The target was endoribonuclease L-PSP from Pseudomonadota.

Target sequence: MSIKRFNSNSRLSGAVTFGELVFLSGQVPGDSRDAAGQTAEVLAKIDGLLAEAGSDKDHLLSATIYLSDIGRDFAAMNEVWSQWLSPDMAPTRTTLQAQLARPEVLVEITVIATRR

Starting minibinder sequence: GSSRAFSFTRTLPVGGYTFSALLWPSGGRMRLAAAPYSRRTRRYLTRVFTIDLFPARRDVDANVRRFERIARTRRFQRELVRRADAQ

Predicted complex (target, then binder):
Amino acid sequence: MSIKRFNSNSRLSGAVTFGELVFLSGQVPGDSRDAAGQTAEVLAKIDGLLAEAGSDKDHLLSATIYLSDIGRDFAAMNEVWSQWLSPDMAPTRTTLQAQLARPEVLVEITVIATRR
Amino acid sequence: GSSRAFSFTRTLPVGGYTFSALLWPSGGRMRLAAAPYSRRTRRYLTRVFTIDLFPARRDVDANVRRFERIARTRRFQRELVRRADAQ
Repeated sequence: MSIKRFNSNSRLSGAVTFGELVFLSGQVPGDSRDAAGQTAEVLAKIDGLLAEAGSDKDHLLSATIYLSDIGRDFAAMNEVWSQWLSPDMAPTRTTLQAQLARPEVLVEITVIATRR
Repeated sequence: GSSRAFSFTRTLPVGGYTFSALLWPSGGRMRLAAAPYSRRTRRYLTRVFTIDLFPARRDVDANVRRFERIARTRRFQRELVRRADAQ
């Protein structure tokens, strides 16, 4: 099986495929100031990277969601996440609190998927 | 009811970009999050952005139809390109 890499720089690849598996780096938001908007921004990036790698959100296997303040932001993140998913297509999911790269970053998400 | 499934996604080819777009309601308004992919460099640009669009309706099909009308306008397409170029 060969390794393919997408959206790479000197430190990381946005996505990597190995056989049927697709791995994404953690995606961070743009300029939205709240957790709902940041979640939507992260998910838009994930949609694009999955598509480039020959996958989509209906082929997710696993997701890890990092929140800078889980008590404050879980509900807003979860509402956007839940609306984004297709019915009956949820991956495994872990949600946890972590200190993220900058104080304005409220949400980071990484996923593993399979190819279509 | 059926008003609960009111987010949706689109792929928008505009200019030298393809945008992965998520549309969702927030605070009574439909909002867009767009991730630009440059076809020239074959990479996502580093910043995704949001645009506040229009008052959200409870009828998902109404929100979709209104967005699709907006998405065909030159004004909106220029806004997408301007935001992607600013990155």

All structures and binding outcomes described here were predicted by computation, and none was measured.

## Mutant 1: Val48Ala

With Val48Ala, in a binder loop, predicted affinity rose sharply over the starting design. Valine had rested against target Pro29, Glu41 and Lys45, and alanine kept only the helical residues Glu41 and Lys45. The gain despite a lost contact suggested a tight space, where a methyl group fitted more easily than a branched side chain. This mutant became the template, the best design so far and the basis for further mutations.

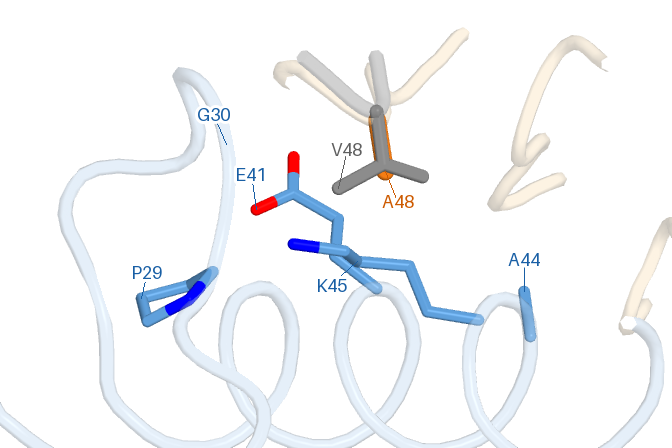
Val48Ala, with the old side chain in gray, the new one in orange, and target Pro29, Gly30, Glu41, Ala44 and Lys45 in blue. The close-ups each come from a single predicted structure, whose polar contacts are dashed; the text follows the consensus of the predictions, so the two can differ.

## Mutant 2: Ala48Thr

Ala48Thr was predicted to bind worse than the template. Threonine still touched target Glu41 but lost alanine's contact with Lys45. New contacts elsewhere, including binder Tyr37 against target Glu52, did not compensate. Threonine branches at its beta carbon as valine does, so it may have brought back the crowding. Alanine was kept.

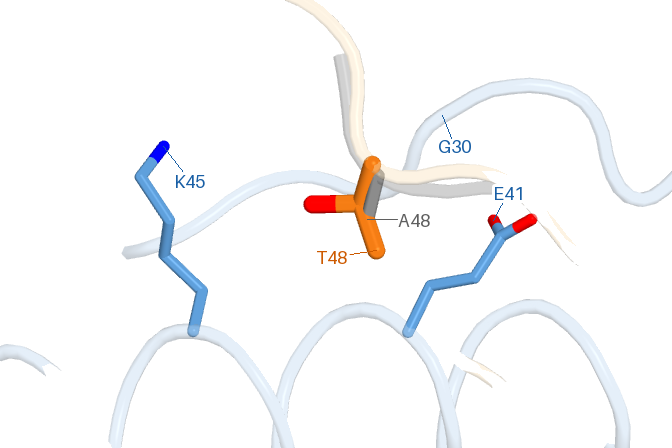
Ala48Thr beside target Gly30, Glu41 and Lys45.

## Mutant 3: Arg47Lys

Arg47Lys, in the same loop, left predicted affinity about where it was. Arginine had only grazed target Gly30 and Asp31, and lysine grazed just Gly30. The swap preserved the positive charge and had little contact to disturb. The template was unchanged.

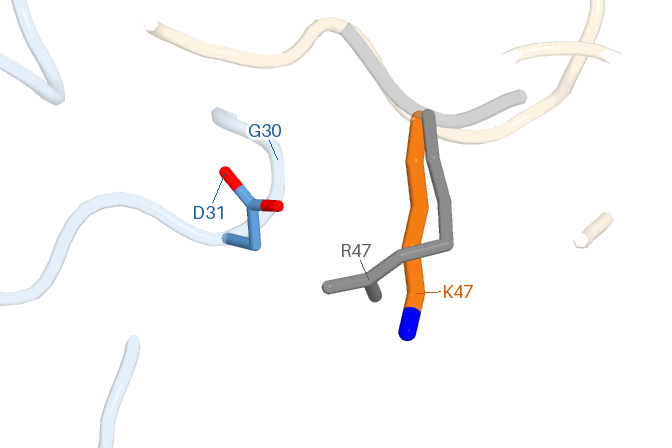
Arg47Lys with target Gly30 and Asp31.

## Mutant 4: Tyr44His

Tyr44His, in the binder's fourth strand, was favored by the calculation. Like tyrosine, histidine lay against target Gly48 and Leu49 and hydrogen-bonded through its backbone to target Asn7. It gave up a hydrogen bond to the Gly48 backbone, but added packing against Asn7 and a hydrogen bond to target Glu52. The smaller ring probably placed a donor nitrogen within reach of that carboxylate. His44 was carried forward.

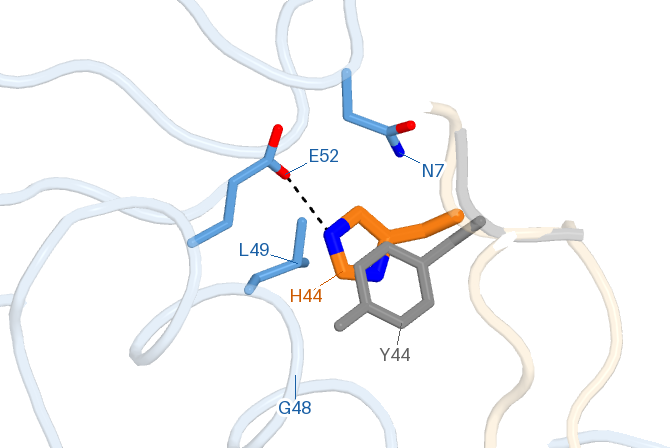
Tyr44His among target Asn7, Gly48, Leu49 and Glu52.

## Mutant 5: Thr50Asn

The calculation was indifferent to Thr50Asn, in the fifth strand. Threonine had leaned on target Glu41, whereas asparagine hydrogen-bonded to it and to the backbone of target Gly37. Binder Pro25 also met target Gln83. Polar groups must shed water to pair up, which may be why the new bonds brought no net benefit. The template kept Thr50.

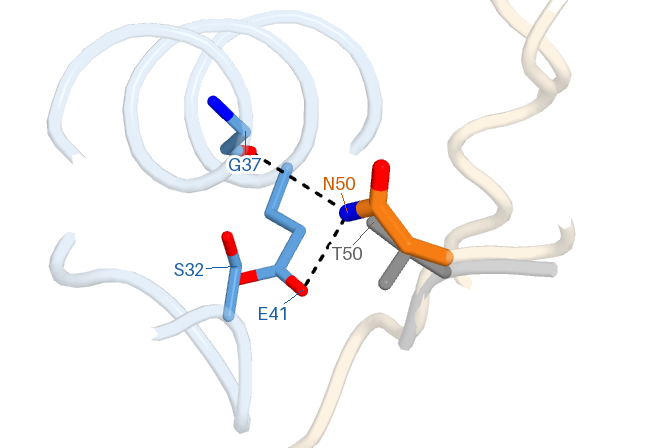
Thr50Asn with target Ser32, Gly37 and Glu41.

## Mutant 6: Ala48Lys

Ala48Lys was strongly disfavored by the calculation. Alanine had sat against target Glu41 and Lys45, but the mutant could not be placed reliably on the target, leaving no new contacts to interpret. Although lysine could in principle pair with Glu41, it was probably too long for the space, and Lys45 may have repelled it. Ala48 stayed.

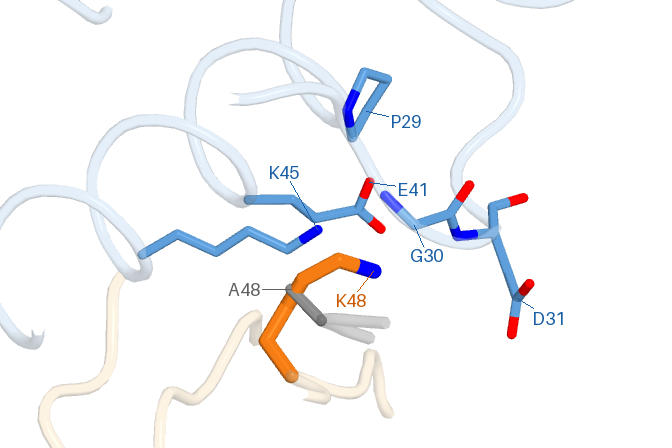
Ala48Lys with target Pro29, Gly30, Asp31, Glu41 and Lys45.

## Mutant 7: Arg47Lys

Arg47Lys, now made on the His44 template, was predicted to bind about equally well. In this background arginine formed a salt bridge with target Asp31, and lysine did the same, so either cation appeared to serve. Added hydrogen bonds from binder Ser7 to target Gln83 and from binder Ser20 to target Gly48 made no evident difference. The mutation was not retained.

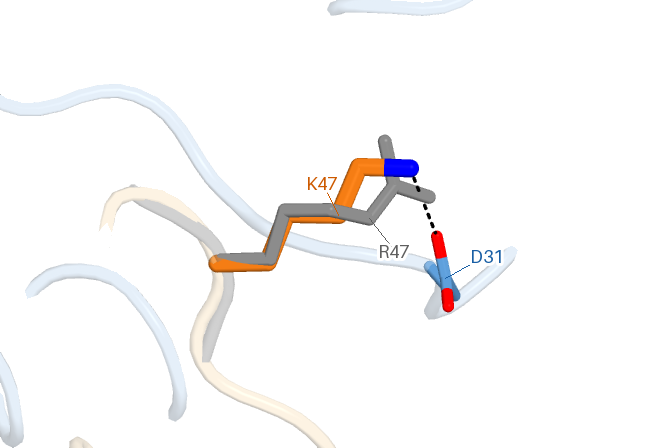
Arg47Lys next to target Asp31.

## Mutant 8: Trp24Val

After Trp24Val, in the second strand, predicted affinity held steady. Tryptophan had covered target Gly37 and Ala40, while valine touched target Val80 instead. Binder Arg31 gained a hydrogen bond to target Ser32 and a salt bridge with target Asp34, and binder Thr50 lost its packing against target Glu41. These shifts may have canceled out, and the large indole ring did not seem essential. The template stayed as it was.

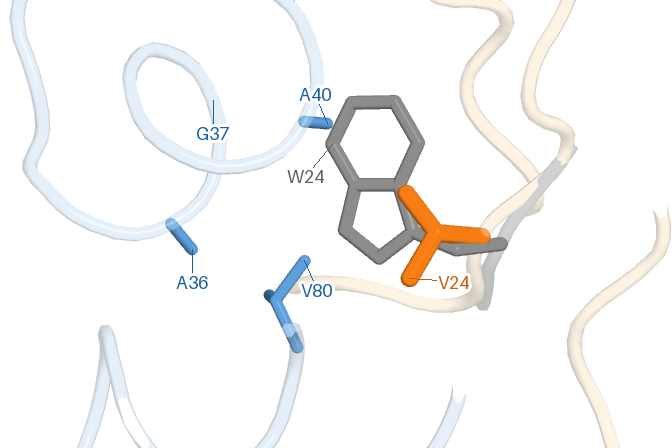
Trp24Val with target Ala36, Gly37, Ala40 and Val80.

## Mutant 9: Phe6Trp

Phe6Trp, in the loop near the binder's N terminus, was neither favored nor disfavored by the calculation. Phenylalanine had only brushed target Gln83. Tryptophan and its neighbor Ser7 each gained a backbone hydrogen bond to that residue, and binder His44 settled against target Glu52. The larger ring found no packing of its own, which may explain the lack of effect. It was not carried forward.

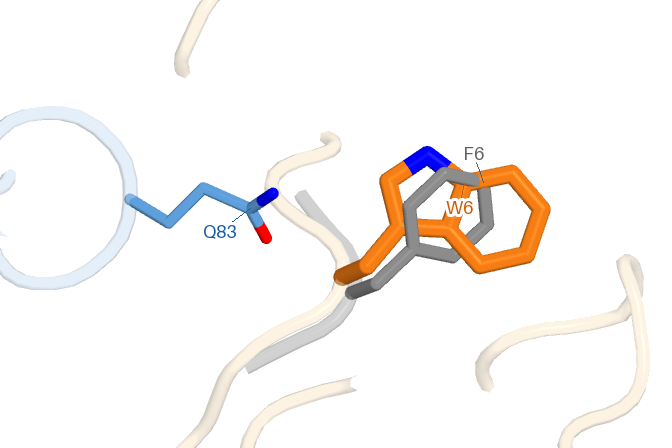
Phe6Trp beside target Gln83.

## Mutant 10: Leu22Tyr

Leu22Tyr, in the second strand, was expected to leave affinity much the same. Leucine had occupied a hydrophobic patch formed by target Ala40, Leu43 and Trp84. Tyrosine preserved those contacts, reached target Val80, and hydrogen-bonded to the backbones of Val80 and Trp84. The patch thus accommodated a ring, though the cost of burying a hydroxyl may have offset the added contacts. Leu22 remained in the template.

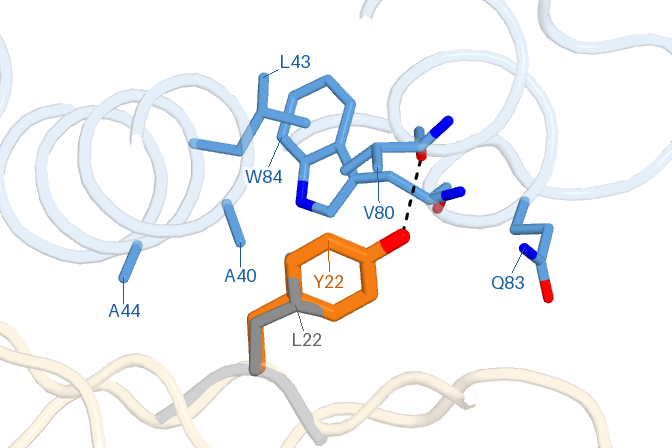
Leu22Tyr among target Ala40, Leu43, Val80 and Trp84.

## Mutant 11: Ser7Gln/Leu22Phe

With Ser7Gln/Leu22Phe, the modelled interface deteriorated. In the binder's loop, glutamine kept serine's hydrogen bond to the backbone of target Gln83 and also packed against that residue. Phenylalanine held on to target Ala40 and Trp84 and gained Val80, but lost Leu43, which both leucine and tyrosine had reached. That loss was a plausible cause, although neither mutation was tested alone. Both were dropped.

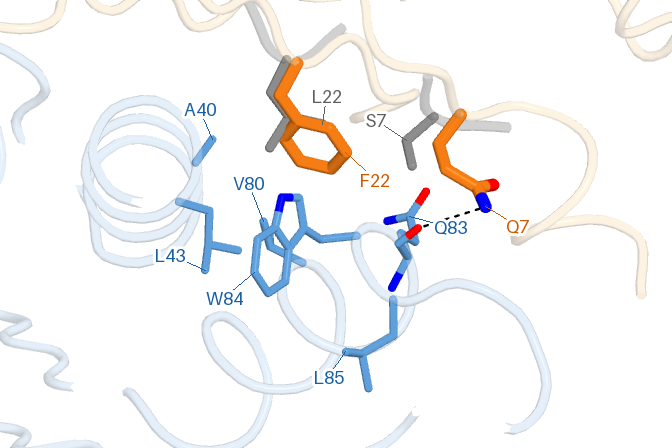
Ser7Gln/Leu22Phe with target Ala40, Leu43, Val80, Gln83 and Trp84.

## Mutant 12: Phe6Arg/Trp24Phe

Phe6Arg/Trp24Phe was expected to enhance affinity. Arg6, like the phenylalanine before it, hardly met target Gln83. Phe24 kept tryptophan's contacts with target Gly37 and Ala40 and added Ala36. Such small residues leave a flat stretch of helix that could suit a phenyl ring.

Elsewhere, salt bridges formed between binder Arg4 and target Glu79 and between binder Arg31 and target Asp34. Binder Ser7 gained a backbone hydrogen bond to target Gln83, while binder Thr50 stopped packing against target Glu41. The direct contacts pointed toward Phe24, but the two mutations' effects could not be separated. Both entered the template.

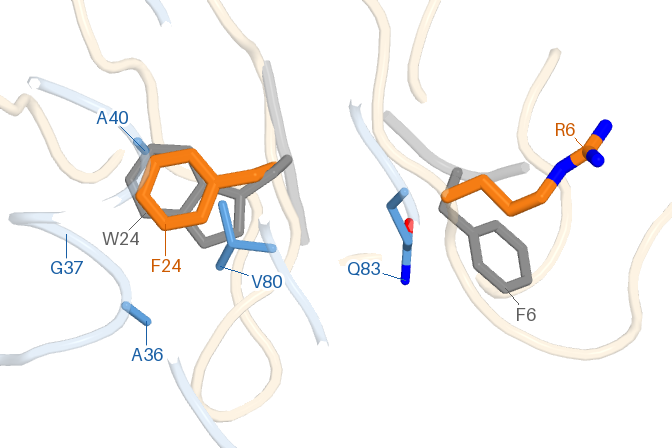
Phe6Arg/Trp24Phe with target Ala36, Gly37, Ala40, Val80 and Gln83.

## Mutant 13: Ala5Gly

Ala5Gly made no appreciable difference to predicted affinity. Both residues made only glancing contact with target Gln83 from the binder's N-terminal loop. The salt bridge from binder Arg4 to target Glu79 disappeared, perhaps because glycine loosened the loop, and this hinted that the bridge contributed little. The template kept Ala5.

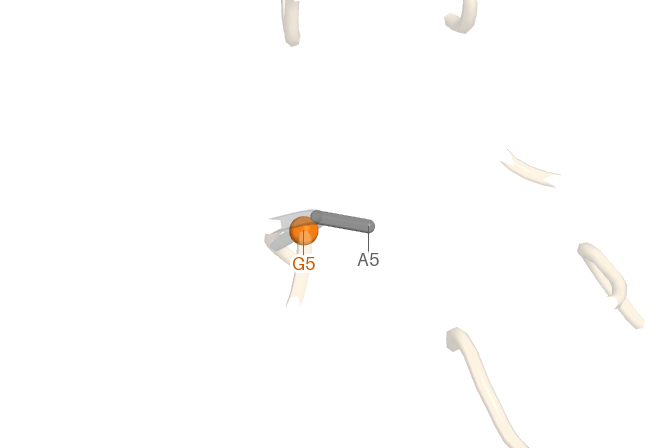
Ala5Gly, with no target residue near enough to be drawn.

## Mutant 14: Arg4Ser

Arg4Ser was predicted to bind about as well as the template. The salt bridge with target Glu79 was lost and serine found no lasting partner, although binder Ser7 gained packing against target Gln83. This was more direct evidence that the bridge was dispensable, as ion pairs on flexible ends often are. Serine was not adopted.

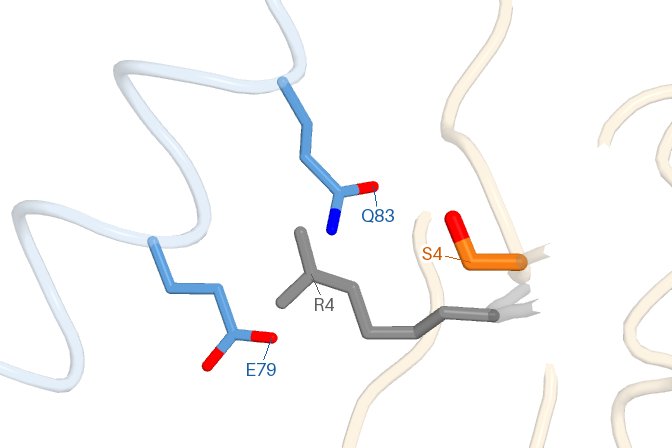
Arg4Ser with target Glu79 and Gln83.

## Mutant 15: Ser26Ala/Ala48Thr

With Ser26Ala/Ala48Thr, predicted affinity fell. In the second strand, serine had skimmed target Asp34 and Ala36, and alanine skimmed only Ala36. Thr48 maintained packing against target Glu41 and Lys45 and added hydrogen bonds to the backbones of target Gly30 and Asp31. Binder Arg47 gained a salt bridge with Asp31, but binder Thr50 lost its backbone hydrogen bond to that residue, and binder Arg4 parted from target Glu79.

Ala48Thr was the likelier cause, having been disfavored alone on an earlier template. Its extra bulk may have displaced neighboring binder residues. Neither mutation was kept.

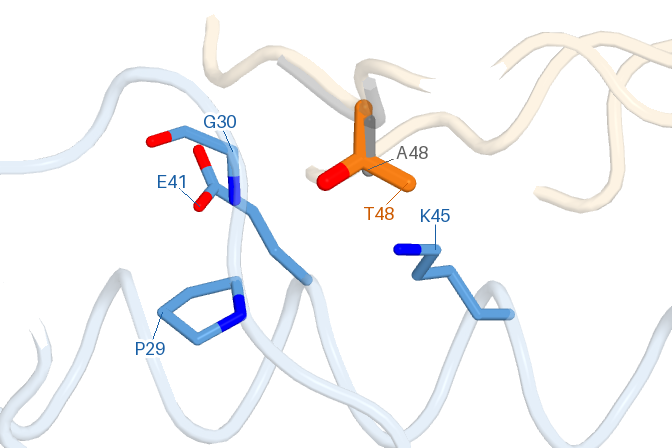
Ala48Thr with target Pro29, Gly30, Glu41 and Lys45.

## Mutant 16: Arg31Pro/Phe49Ile

Arg31Pro/Phe49Ile was predicted to bind far worse. In the template, Arg31 on the third strand formed a salt bridge with target Asp34, and Phe49 on the fifth made marginal contact with target Asp31 and Glu41. The mutant had no dependable bound arrangement, so contacts could not explain the result. Proline lacks the amide hydrogen used in strand pairing and may have disrupted the sheet, though Ile49 could also have altered the binder's own packing. The pair was discarded.

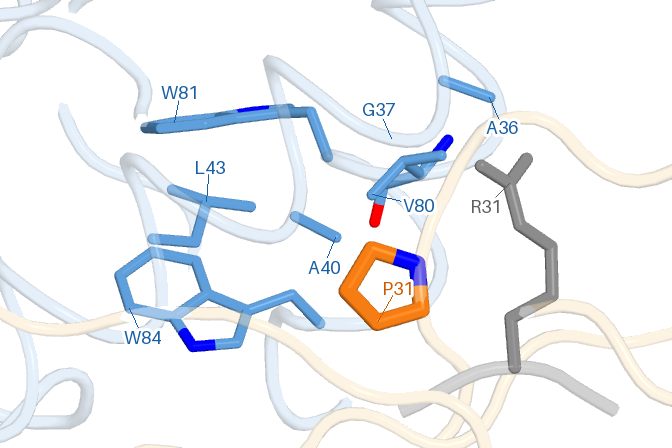
Arg31Pro, with the mutant superimposed on the template's pose, shown with target Ala36, Gly37, Ala40, Leu43, Val80 and Trp84.

## Mutant 17: Thr46Lys

Thr46Lys left the modelled interface no better or worse. This loop residue hydrogen-bonded to target Lys45 through its backbone both before and after the mutation, which probably explained why the side chain mattered little. Thr46 was retained.

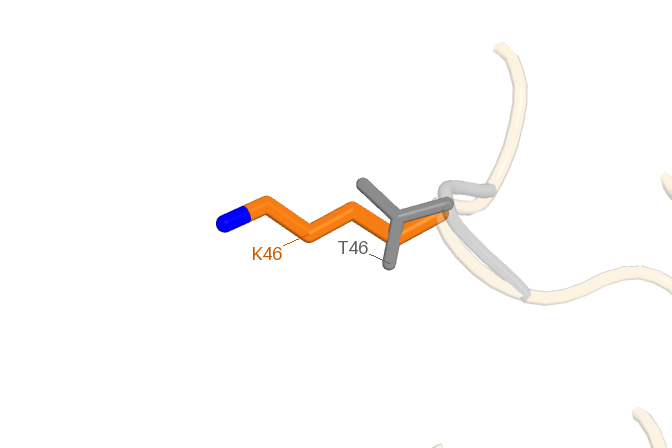
Thr46Lys, with no target residue close enough to appear.

## Mutant 18: Ser26Thr

Ser26Thr was essentially neutral in the calculation. Serine lay at the fringe of target Asp34 and Ala36, and threonine only brushed Ala36. The added methyl group apparently had little to gain or disturb at this edge of the interface, and the template did not change.

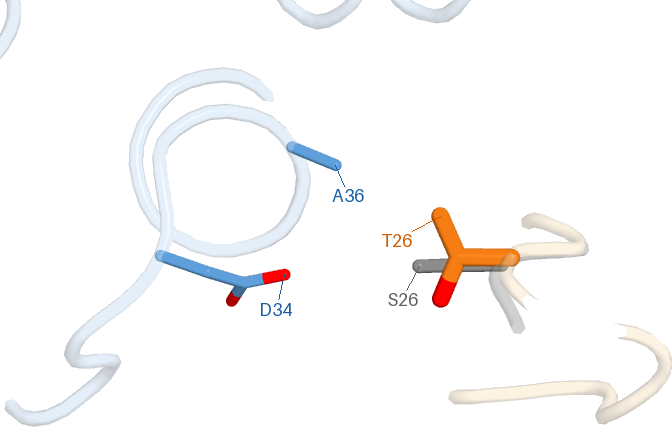
Ser26Thr near target Asp34 and Ala36.

## Mutant 19: Leu22Arg

Leu22Arg was expected to reduce affinity greatly. Leucine had nestled against target Ala40, Leu43 and Trp84, whereas arginine touched only Trp84. A charged guanidinium group is costly to bury, and it probably turned away and left the hydrophobic patch unfilled. Leucine was kept.

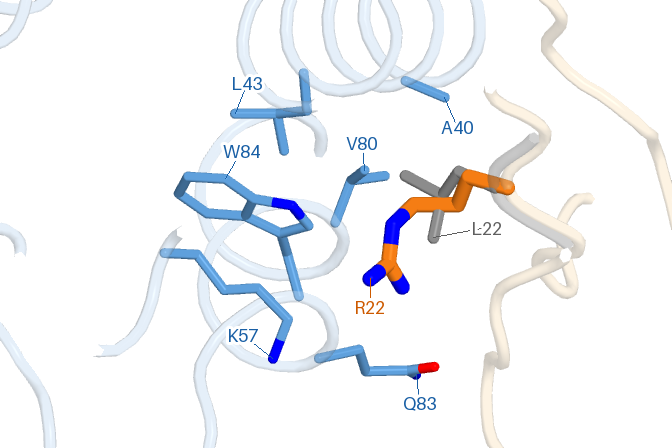
Leu22Arg with target Ala40, Leu43, Lys57, Val80, Gln83 and Trp84.

## The best design and what the target favored

The best design overall was mutant 12, which differed from the start by Phe6Arg/Trp24Phe/Tyr44His/Val48Ala. It was predicted to bind far better than the starting design, and its interface was modelled with confidence.

Final sequence: GSSRARSFTRTLPVGGYTFSALLFPSGGRMRLAAAPYSRRTRRHLTRAFTIDLFPARRDVDANVRRFERIARTRRFQRELVRRADAQ

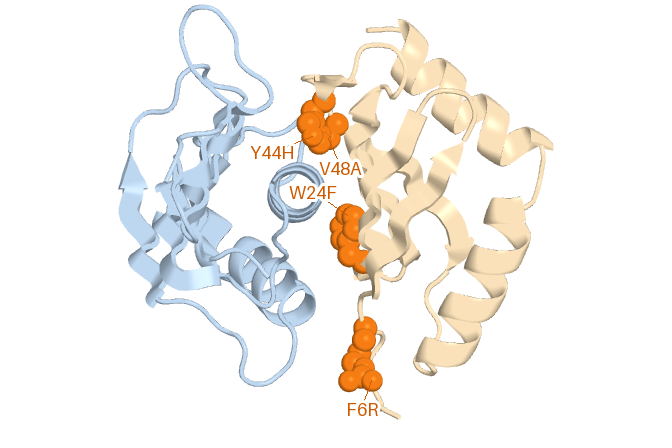
The whole final complex, with the target in pale blue, the binder in pale orange and the side chains that differ from the start as orange spheres.

The predictions favored binder strands lying closely against the target's helices. Binder position 48, facing target Glu41 and Lys45, did best with alanine. Binder Ala33 and Ala35 met the same helix with equally small side chains, though they were never varied. Position 22 called for a largely hydrophobic residue reaching target Ala40, Leu43 and Trp84, and either leucine or tyrosine served. At position 44, histidine, hydrogen-bonded to target Glu52, was preferred to tyrosine. Phenylalanine at position 24, over target Ala36, Gly37 and Ala40, was favored together with binder Arg6.

Around this core, the model placed hydrogen bonds from binder Ser7, Thr46 and Thr50, and salt bridges from binder Arg31 and Arg83 to target Asp34 and Asp31, respectively. Added polar contacts often brought no predicted gain, and the single mutations tried at binder positions 4, 5, 6, 26, 46, 47 and 50 changed little. The calculations argued against branched or long side chains at position 48, a charged residue at position 22 and, less certainly, proline in the strand at position 31.